The site on this pyridoxamine 5'-phosphate oxidase N-terminal domain-containing protein, from Actinomycetes, posed a mixed chemical problem. Greasy helical side chains lay beside short strands and arginine-rich loops, so a binder had to cover nonpolar surface while accommodating positive charge nearby. All structures here were computed, and every change in binding is a prediction model's judgement of the interface rather than a measurement.

The target sequence: MTESARDALLALADEQYVLLTTARRSGDGVPTPVWVARDGDGLVVTTGAEAGKVKRIRHTPRVTLQACDRVGRPRDGAPMIVAHATVHDDEASRAALDAALSEKYGVQYAAIRAMGRLRGRRSPGSVVLRLVAEPEAPGR

The starting nanobody: DVQLQESGGGLVQAGGSLRLSCAASGSISAMLIKGWWRQAPGKEREFVARIDIFDVIGLADSVKGRFTISIDSAENTLALQMNRLKPEDTAVYYCFAFDRGGYWGQGTQVTVSS

Computed backbone of the complex, before any changes:
């Protein structure tokens, strides 16, 4: 991992949408637009625990990220950033994500949370993805 | 401004299945929250199912294990698969989506006979 790789990853925290591409076992990429926020030296994303991207990350944690618009169209000239993704469901990770998304997305995030509370949440239903630049040389 | 149109309602015997569909004039995947509410005669509209922009799914307790919500991005539709239907599921079902404001469909009648 180089300083520039980490810096490029963290710059995505300033983007409203990021295209997260996760791989099928076949190697095919599945692009999905996500919200991201910074947490320390990495990025955090929330998603449904049963989402396909979670299953794909569990078997292939190497992912790519690229700035995009709200429907997932990449920005012209946006660099493709390689990251390592891990899946977390502990309360500390959820709290850190909640704080980071609340600060970055404000009323939009508050609206989603408010509608979730109105339904009487019965299961957590979500996980936290932590994304870091490749921490080691890719010699494997 | 997003327009929503439901389809797939009808009359079905208890224990049967129906699949509701909601077509959207804008990208359904890009909506912050999308889902289904229902309203039985003489009752207030009640939550059935939602999926948010994070792909987090919520279901009302009364439909867990029987109903499944999904998005078909290629067809730009929101679906509700309803299995093991009960007379208590009889209602008008509404598609709902939220972005900067809330949008409702016109509703589709589901009638479950005993």
């Amino acid at each position: 991992m180089t300083e520039s790789a980490r810096d490029a990853l963290l710059a995505l925290a300033d983007e409203q949408y990021v295209l997260l591409t996760t791989a099928r076992r076949s190697g095919d990429g599945v692009p999905t637009p996500v919200w991201v926020a910074r947490d320390g030296d990495g990025l955090v994303v929330t998603t449904g625990a049963e989402a396909g991207k979670v299953k794909r990350i569990r078997h292939t944690p190497r992912v790519t990220l690229q700035a995009c618009d709200r429907v997932g169209r990449p920005r012209d000239g946006a660099p493709m950033i390689v990251a390592h993704a891990t899946v977390h469901d502990d309360e500390a990770s959820r709290a850190a994500l909640d704080a980071a998304l609340s600060e970055k997305y404000g009323v939009q995030y508050a609206a989603i949370r408010a509608m979730g509370r109105l339904r009487g949440r019965r299961s957590p239903g979500s996980v936290v993805l932590r994304l870091v630049a490749e921490p080691e040389a890719p010699g494997r | 401004d997003v327009q929503l149109q439901e389809s797939g309602g009808g009359l079905v015997q208890a224990g049967g299945s129906l699949r509701l569909s909601c077509a959207a004039s804008g990208s359904i995947s890009a909506m912050l929250i999308k889902g289904w509410w229902r309203q039985a005669p003489g009752k207030e509209r009640e939550f059935v199912a939602r999926i948010d922009i994070f792909d987090v799914i919520g279901l009302a307790d009364s439909v867990k294990g029987r109903f499944t919500i999904s998005i078909d991005s290629a067809e730009n539709t929101l679906a509700l698969q309803m299995n093991r239907l009960k007379p208590e599921d009889t209602a008008v079902y509404y598609c709902f989506a939220f972005d900067r404001g809330g949008y409702w469909g016109q509703g589709t009648q589901v009638t479950v006979s005993s």

Numbering runs sequentially along each chain, not by an antibody scheme. Each step made one or two substitutions in the running best nanobody.

The first step combined Ile53Leu and Phe54Gln in CDR2. Ile53 only grazed the target's Trp35 and Ile112. Phe54 packed against the target's Trp35, Thr46, Leu101, Tyr109 and Ile112, with its backbone hydrogen-bonded to Thr47 and Gly48. The variant ranked far worse and could not be docked with confidence. Putting a polar amide into that largely nonpolar pocket was the likelier cause, though Leu53 may have contributed.

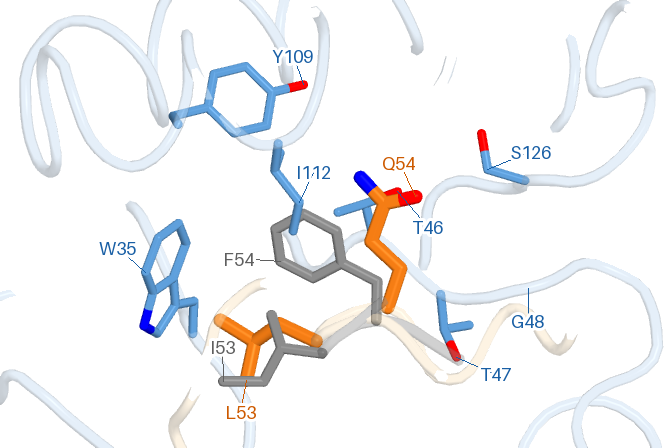
Phe54Gln and Ile53Leu near the target's Trp35, Tyr109 and Ile112, with old side chains gray, new ones orange and target residues blue. These views use one predicted model apiece and draw its polar contacts as dashes; the text goes by what most predictions agree on, which may be fewer bonds.

Next, Phe54Tyr added a hydroxyl to the same ring, while Phe98Trp enlarged a CDR3 residue resting on the target's Ala111. Predicted binding was far worse, again without a reliable pose. Either larger ring might have crowded the interface.

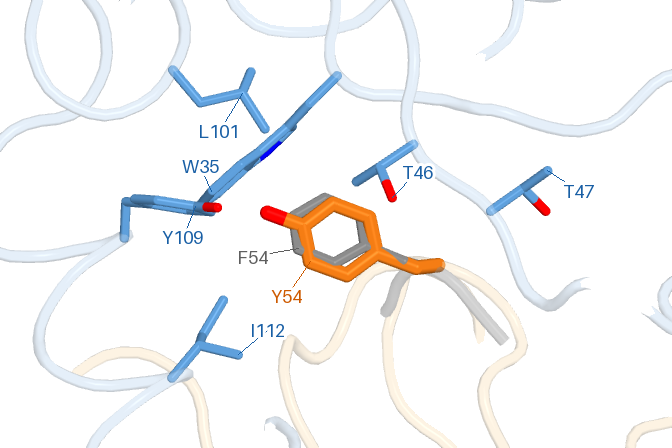
Phe54Tyr among the target's Trp35, Thr46, Leu101, Tyr109 and Ile112.

Ser27Ala in CDR1 came with Asp55Glu in CDR2. Ser27 brushed the target's Val71, and Asp55 formed a salt bridge with its Lys53. This pair ranked better and became the running best. Ala27 packed on Val71, while Glu55 kept the bridge and also lay against the target's Ala51. Both plausibly added a little nonpolar contact, but their shares could not be separated.

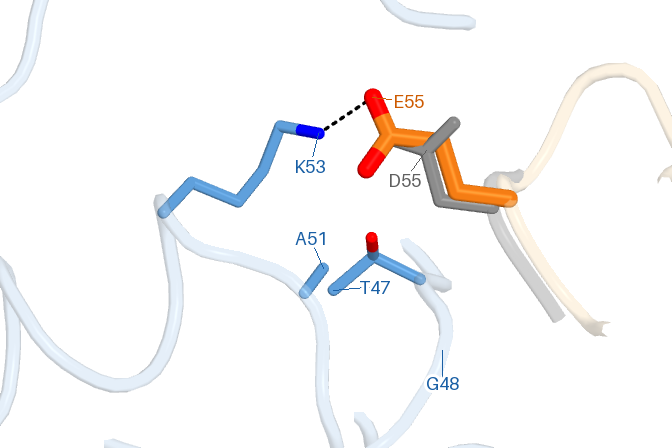
Asp55Glu beside the target's Ala51 and Lys53.

Ile57Phe replaced a CDR2 residue that scarcely reached the target's Ser123. The ranking stayed about level, and Ile57 was retained. Phe57 made a backbone hydrogen bond to Ser123, which needs no particular side chain, so the ring apparently added little.

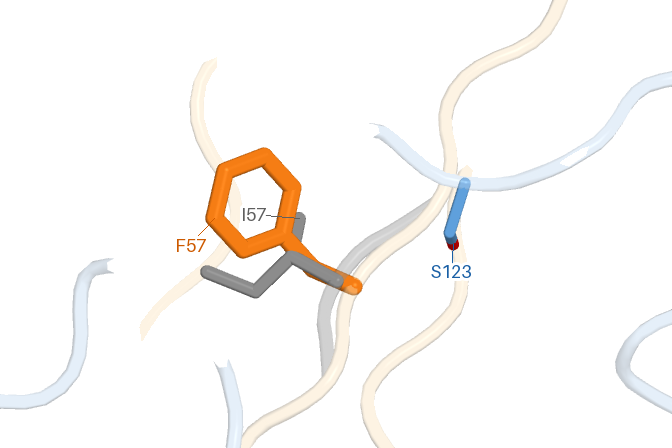
Ile57Phe next to the target's Ser123.

The following step paired Arg50Leu with Ile53Val, both in CDR2. Arg50 lay against the target's Gly116 and hydrogen-bonded to its backbone, while Ile53 skimmed Trp35 and Ile112. The design was predicted to bind better, and both were carried forward. Leu50 packed on the target's Met115 and Leu118, and Val53 settled against Trp35. The nanobody's framework joined in, with Trp37 reaching Met115 and Leu118, and Phe47 reaching Leu118. Removing a long cation may have let this hydrophobic cluster close, although neither substitution was tested alone.

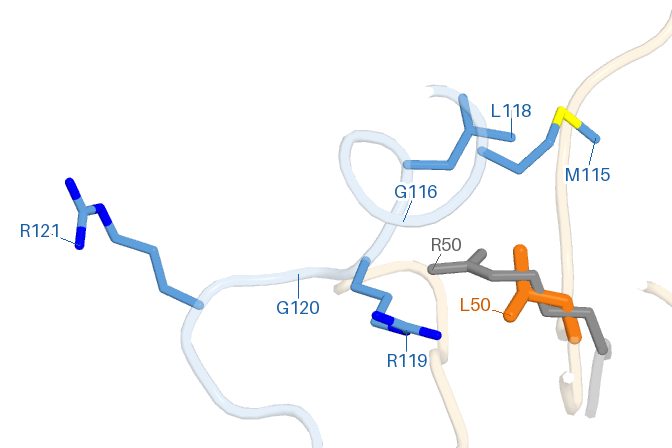
Arg50Leu by the target's Met115, Gly116 and Leu118.

Ile57Gln put a polar group where isoleucine now lightly touched the target's Arg119, Ser123 and Pro124. Predicted binding hardly moved, and the running best stood. Gln57 only grazed Arg119. The nanobody's Leu50 and Lys64 lost contact with the target's Met115 and Arg122, respectively, at no evident cost.

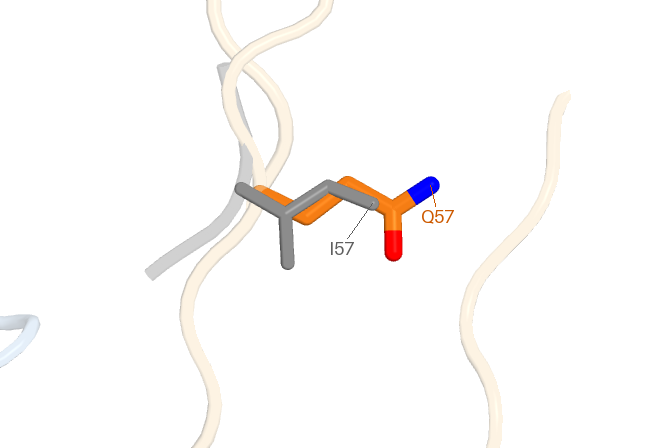
Ile57Gln, with no target residue near enough to be drawn.

Val56Glu and Gly58Leu then went into CDR2 together. Val56 packed on the target's Gly48, Arg119 and Ser126, whereas Gly58 had only glancing contact with Arg119 and Ser123. The result ranked far worse. Glu56 gained a hydrogen bond to the target's Thr46 and a salt bridge with its Arg113, and Leu58 met Ser123. However, the nanobody's Trp37, Phe47 and Leu50 all came away from the target's Leu118. The new polar bonds probably could not repay that lost packing.

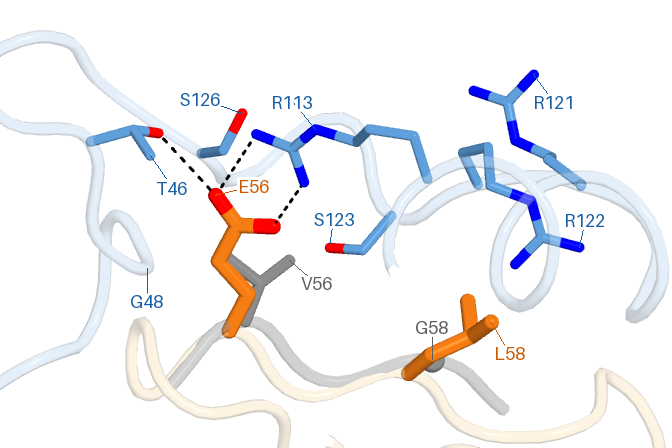
Val56Glu and Gly58Leu near the target's Thr46, Arg113, Ser123 and Ser126.

Ile33Val trimmed one carbon from a CDR1 side chain lying on the target's Ile112 and Met115. It ranked better and was adopted. Val33 kept both partners, and Met115 gained contact with the nanobody's Phe98 while losing it with Leu50. The smaller residue may have let the helix sit more comfortably, though the contacts changed too little to show why.

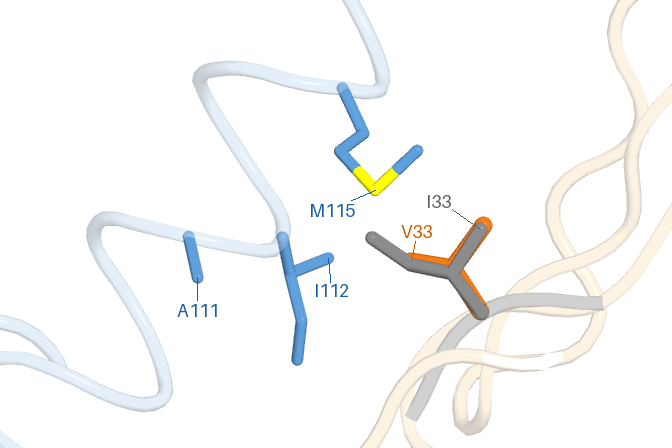
Ile33Val against the target's Ala111, Ile112 and Met115.

In CDR3, Phe96Pro replaced another ring that rested on the target's Met115. This variant was predicted to bind far worse. Pro96 made no lasting contact, and the nanobody also lost Ala30's backbone hydrogen bond to the target's Arg70, Val53's packing on Trp35 and Phe98's on Ala111. Besides removing the ring, proline may have distorted the base of the loop.

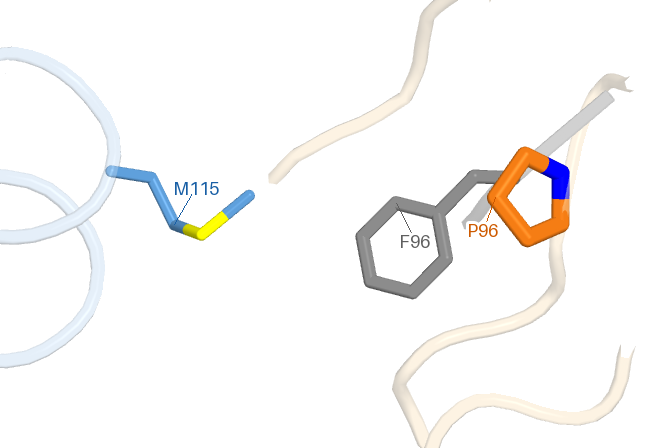
Phe96Pro near the target's Met115.

Val56Phe enlarged a residue that, in the running best, sat against the target's Gly48. The ranking fell steeply. Yet Phe56 packed on the target's Gly48, Arg119 and Ser126 and made a backbone hydrogen bond to Arg119, so the contacts did not explain the drop. Taken with the Glu56 variant, it suggested a space suited to something compact.

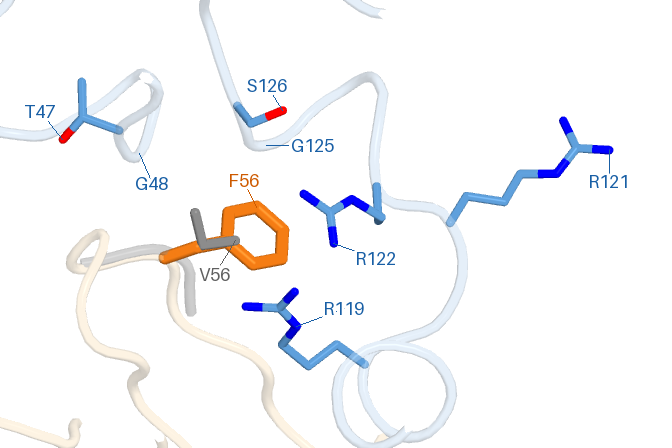
Val56Phe among the target's Gly48, Arg119 and Ser126.

Ile57Val shortened a side chain that just reached the target's Arg119. It ranked much the same and was not kept. Val57 skimmed the target's Arg119, Ser123 and Pro124, and the nanobody's Lys64 gained a hydrogen bond to the backbone of Arg121. With aromatic, polar and smaller residues all tolerated, position 57 looked peripheral.

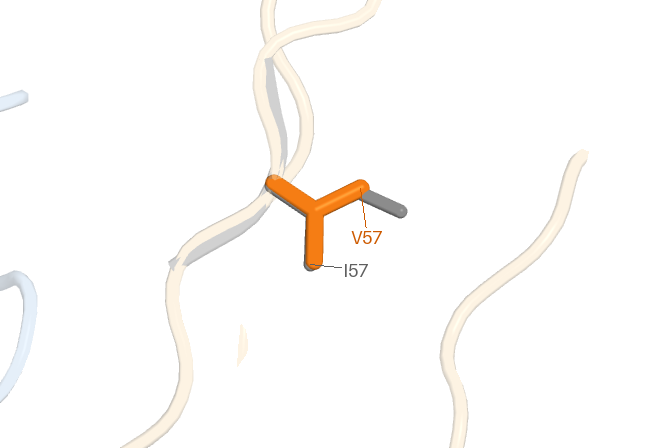
Ile57Val, with no target residue within drawing range.

Phe54Pro and Phe96Tyr altered both the ring in the pocket by the target's Trp35 and the ring on its Met115. The pair ranked far worse and yielded no trustworthy complex. Proline could hardly fill the pocket and lacks a backbone NH for hydrogen bonding, though Tyr96 could not be cleared of blame.

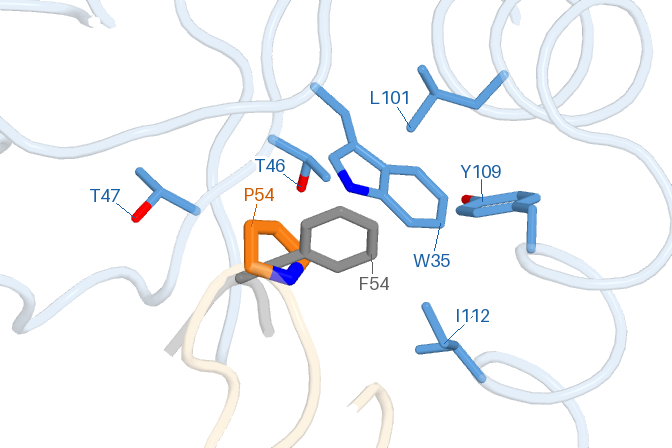
Phe54Pro laid onto the earlier design's pose, among the target's Trp35, Thr46, Tyr109 and Ile112.

Another step joined Leu32Phe in CDR1 with Phe96Ile. Leu32 packed on the target's Trp35, Gln108 and Ile112, and Phe96 on its Met115. Binding was predicted to be worse. Phe32 kept the same partners, but Ile96 had no consistent contact. The nanobody's Phe98 left the target's Ala111, and its Arg100 came close to the target's like-charged Arg70. As with proline, a shorter residue at 96 seemed unable to reach Met115, though Phe32 may also have cost something.

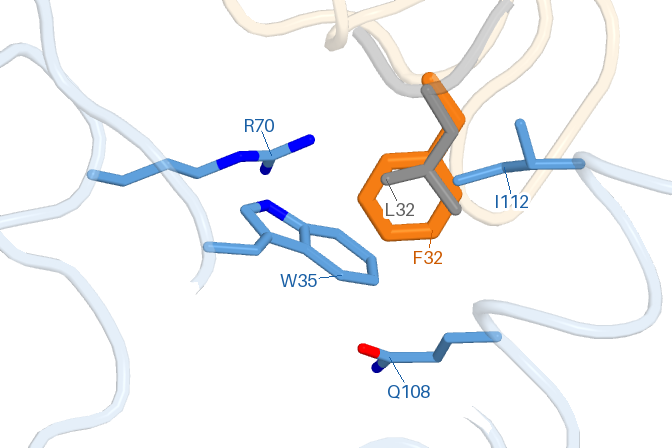
Leu32Phe beside the target's Trp35, Gln108 and Ile112.

Val33Tyr was tried with Gly58Ser. Val33 lay on the target's Ile112 and Met115, and Gly58 brushed its Arg119. This design ranked far below the running best. Tyr33 kept Met115 but lost Ile112. The nanobody's Ser58 hydrogen-bonded to the target's Arg121 and Asp52 formed a salt bridge with it, yet Trp37, Phe47 and Leu50 again let go of Leu118. Bulk at 33, a side chain at 58, or both may have shifted the fit.

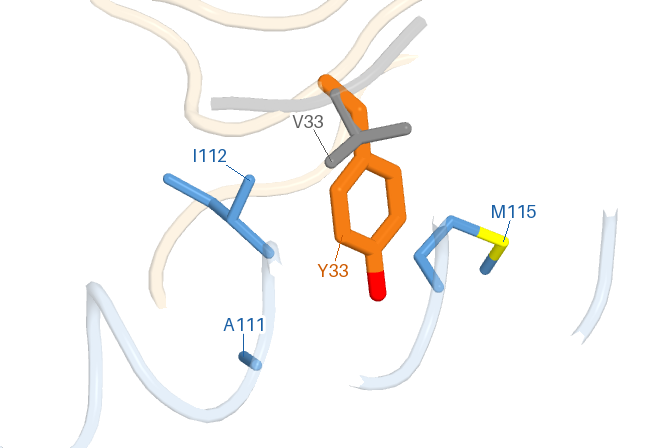
Val33Tyr by the target's Ala111, Ile112 and Met115.

Leu50Met and Gly58Glu changed a residue packed on the target's Leu118 and the glycine skirting its Arg119. The prediction was for worse binding. Met50 moved to Arg119, and Glu58 made a salt bridge with the target's Arg121. Meanwhile the nanobody's Trp37 and Phe47 lost Leu118, and Phe98 lost Met115. Every replacement of Gly58 had coincided with losing the Leu118 cluster, which suggested that glycine helped preserve it, although each came with a second substitution.

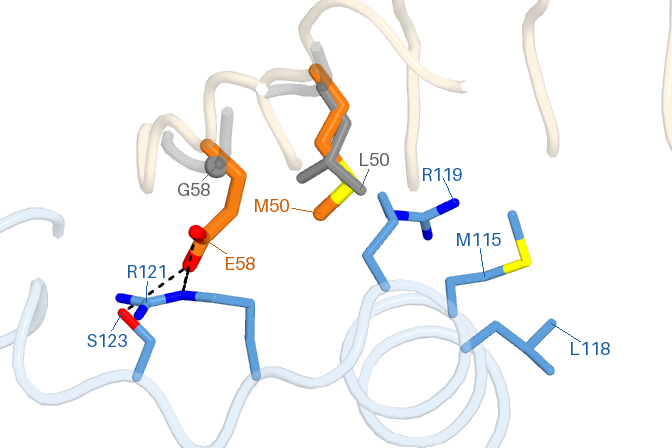
Leu50Met and Gly58Glu near the target's Leu118, Arg119 and Arg121.

Phe54Tyr was then made on its own, at the ring enclosed by the target's Trp35, Thr46, Tyr109 and Ile112. It ranked far worse, and no dependable pose emerged. One hydroxyl was therefore enough, presumably because the pocket offered it neither room nor a hydrogen-bonding partner.

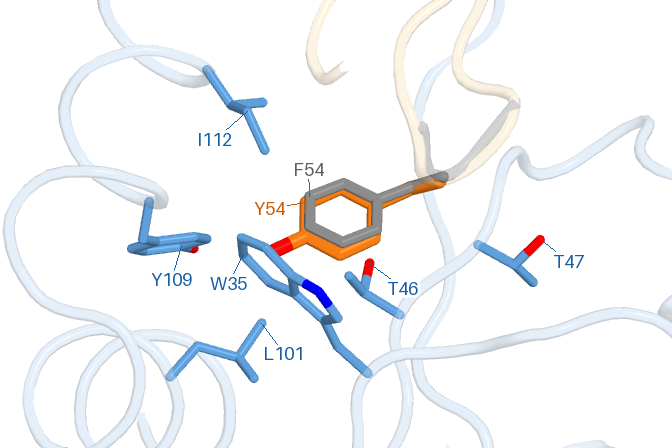
Phe54Tyr within the target's Trp35, Thr46, Leu101, Tyr109 and Ile112.

Phe98Leu removed a CDR3 ring that packed on the target's Ala111 and Met115. The variant was predicted to bind better and became the running best. Leu98 only grazed those residues, so added contact was not the explanation. Less bulk may have eased the fit against the helix, which would be consistent with the earlier Trp98 variant.

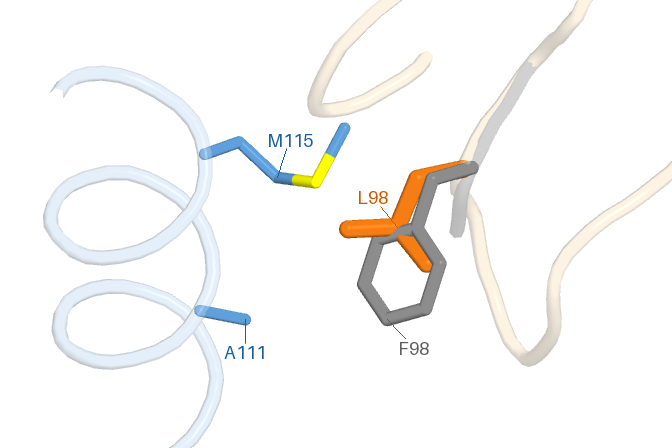
Phe98Leu beside the target's Ala111 and Met115.

That design was the best overall, carrying Ser27Ala, Ile33Val, Arg50Leu, Ile53Val, Asp55Glu and Phe98Leu. It ranked far better than the start, with a confidently predicted interface.

Its sequence: DVQLQESGGGLVQAGGSLRLSCAASGAISAMLVKGWWRQAPGKEREFVALIDVFEVIGLADSVKGRFTISIDSAENTLALQMNRLKPEDTAVYYCFALDRGGYWGQGTQVTVSS

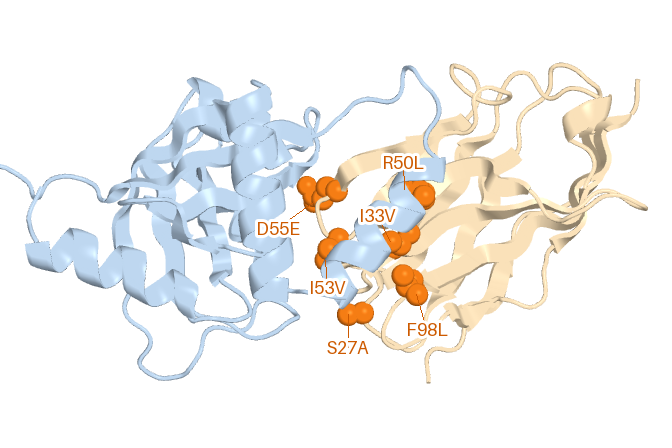
The final complex, with the target pale blue, the nanobody pale orange and side chains that differ from the start as orange spheres.

For this target, the predictions favored phenylalanine at nanobody position 54, filling the pocket by the target's Trp35 and Tyr109 while its backbone bonded to Thr47 and Gly48. They also favored close nonpolar cover of the target's Ile112, Met115 and Leu118, supplied by the nanobody's Leu32, Val33, Trp37, Phe47, Leu50 and Phe96. Modest hydrophobic side chains suited positions 33, 53, 56 and 98, glycine was the safest choice at 58, and 57 was permissive. Around that core, the nanobody's Asp52, Glu55 and Asp99 paired with the target's Arg119, Lys53 and Arg70, respectively. The changes to avoid, by these predictions, were a polar group or proline at 54, a shorter side chain at 96, extra bulk at 33 or 56, and new salt bridges gained at the expense of packing on the target's Leu118.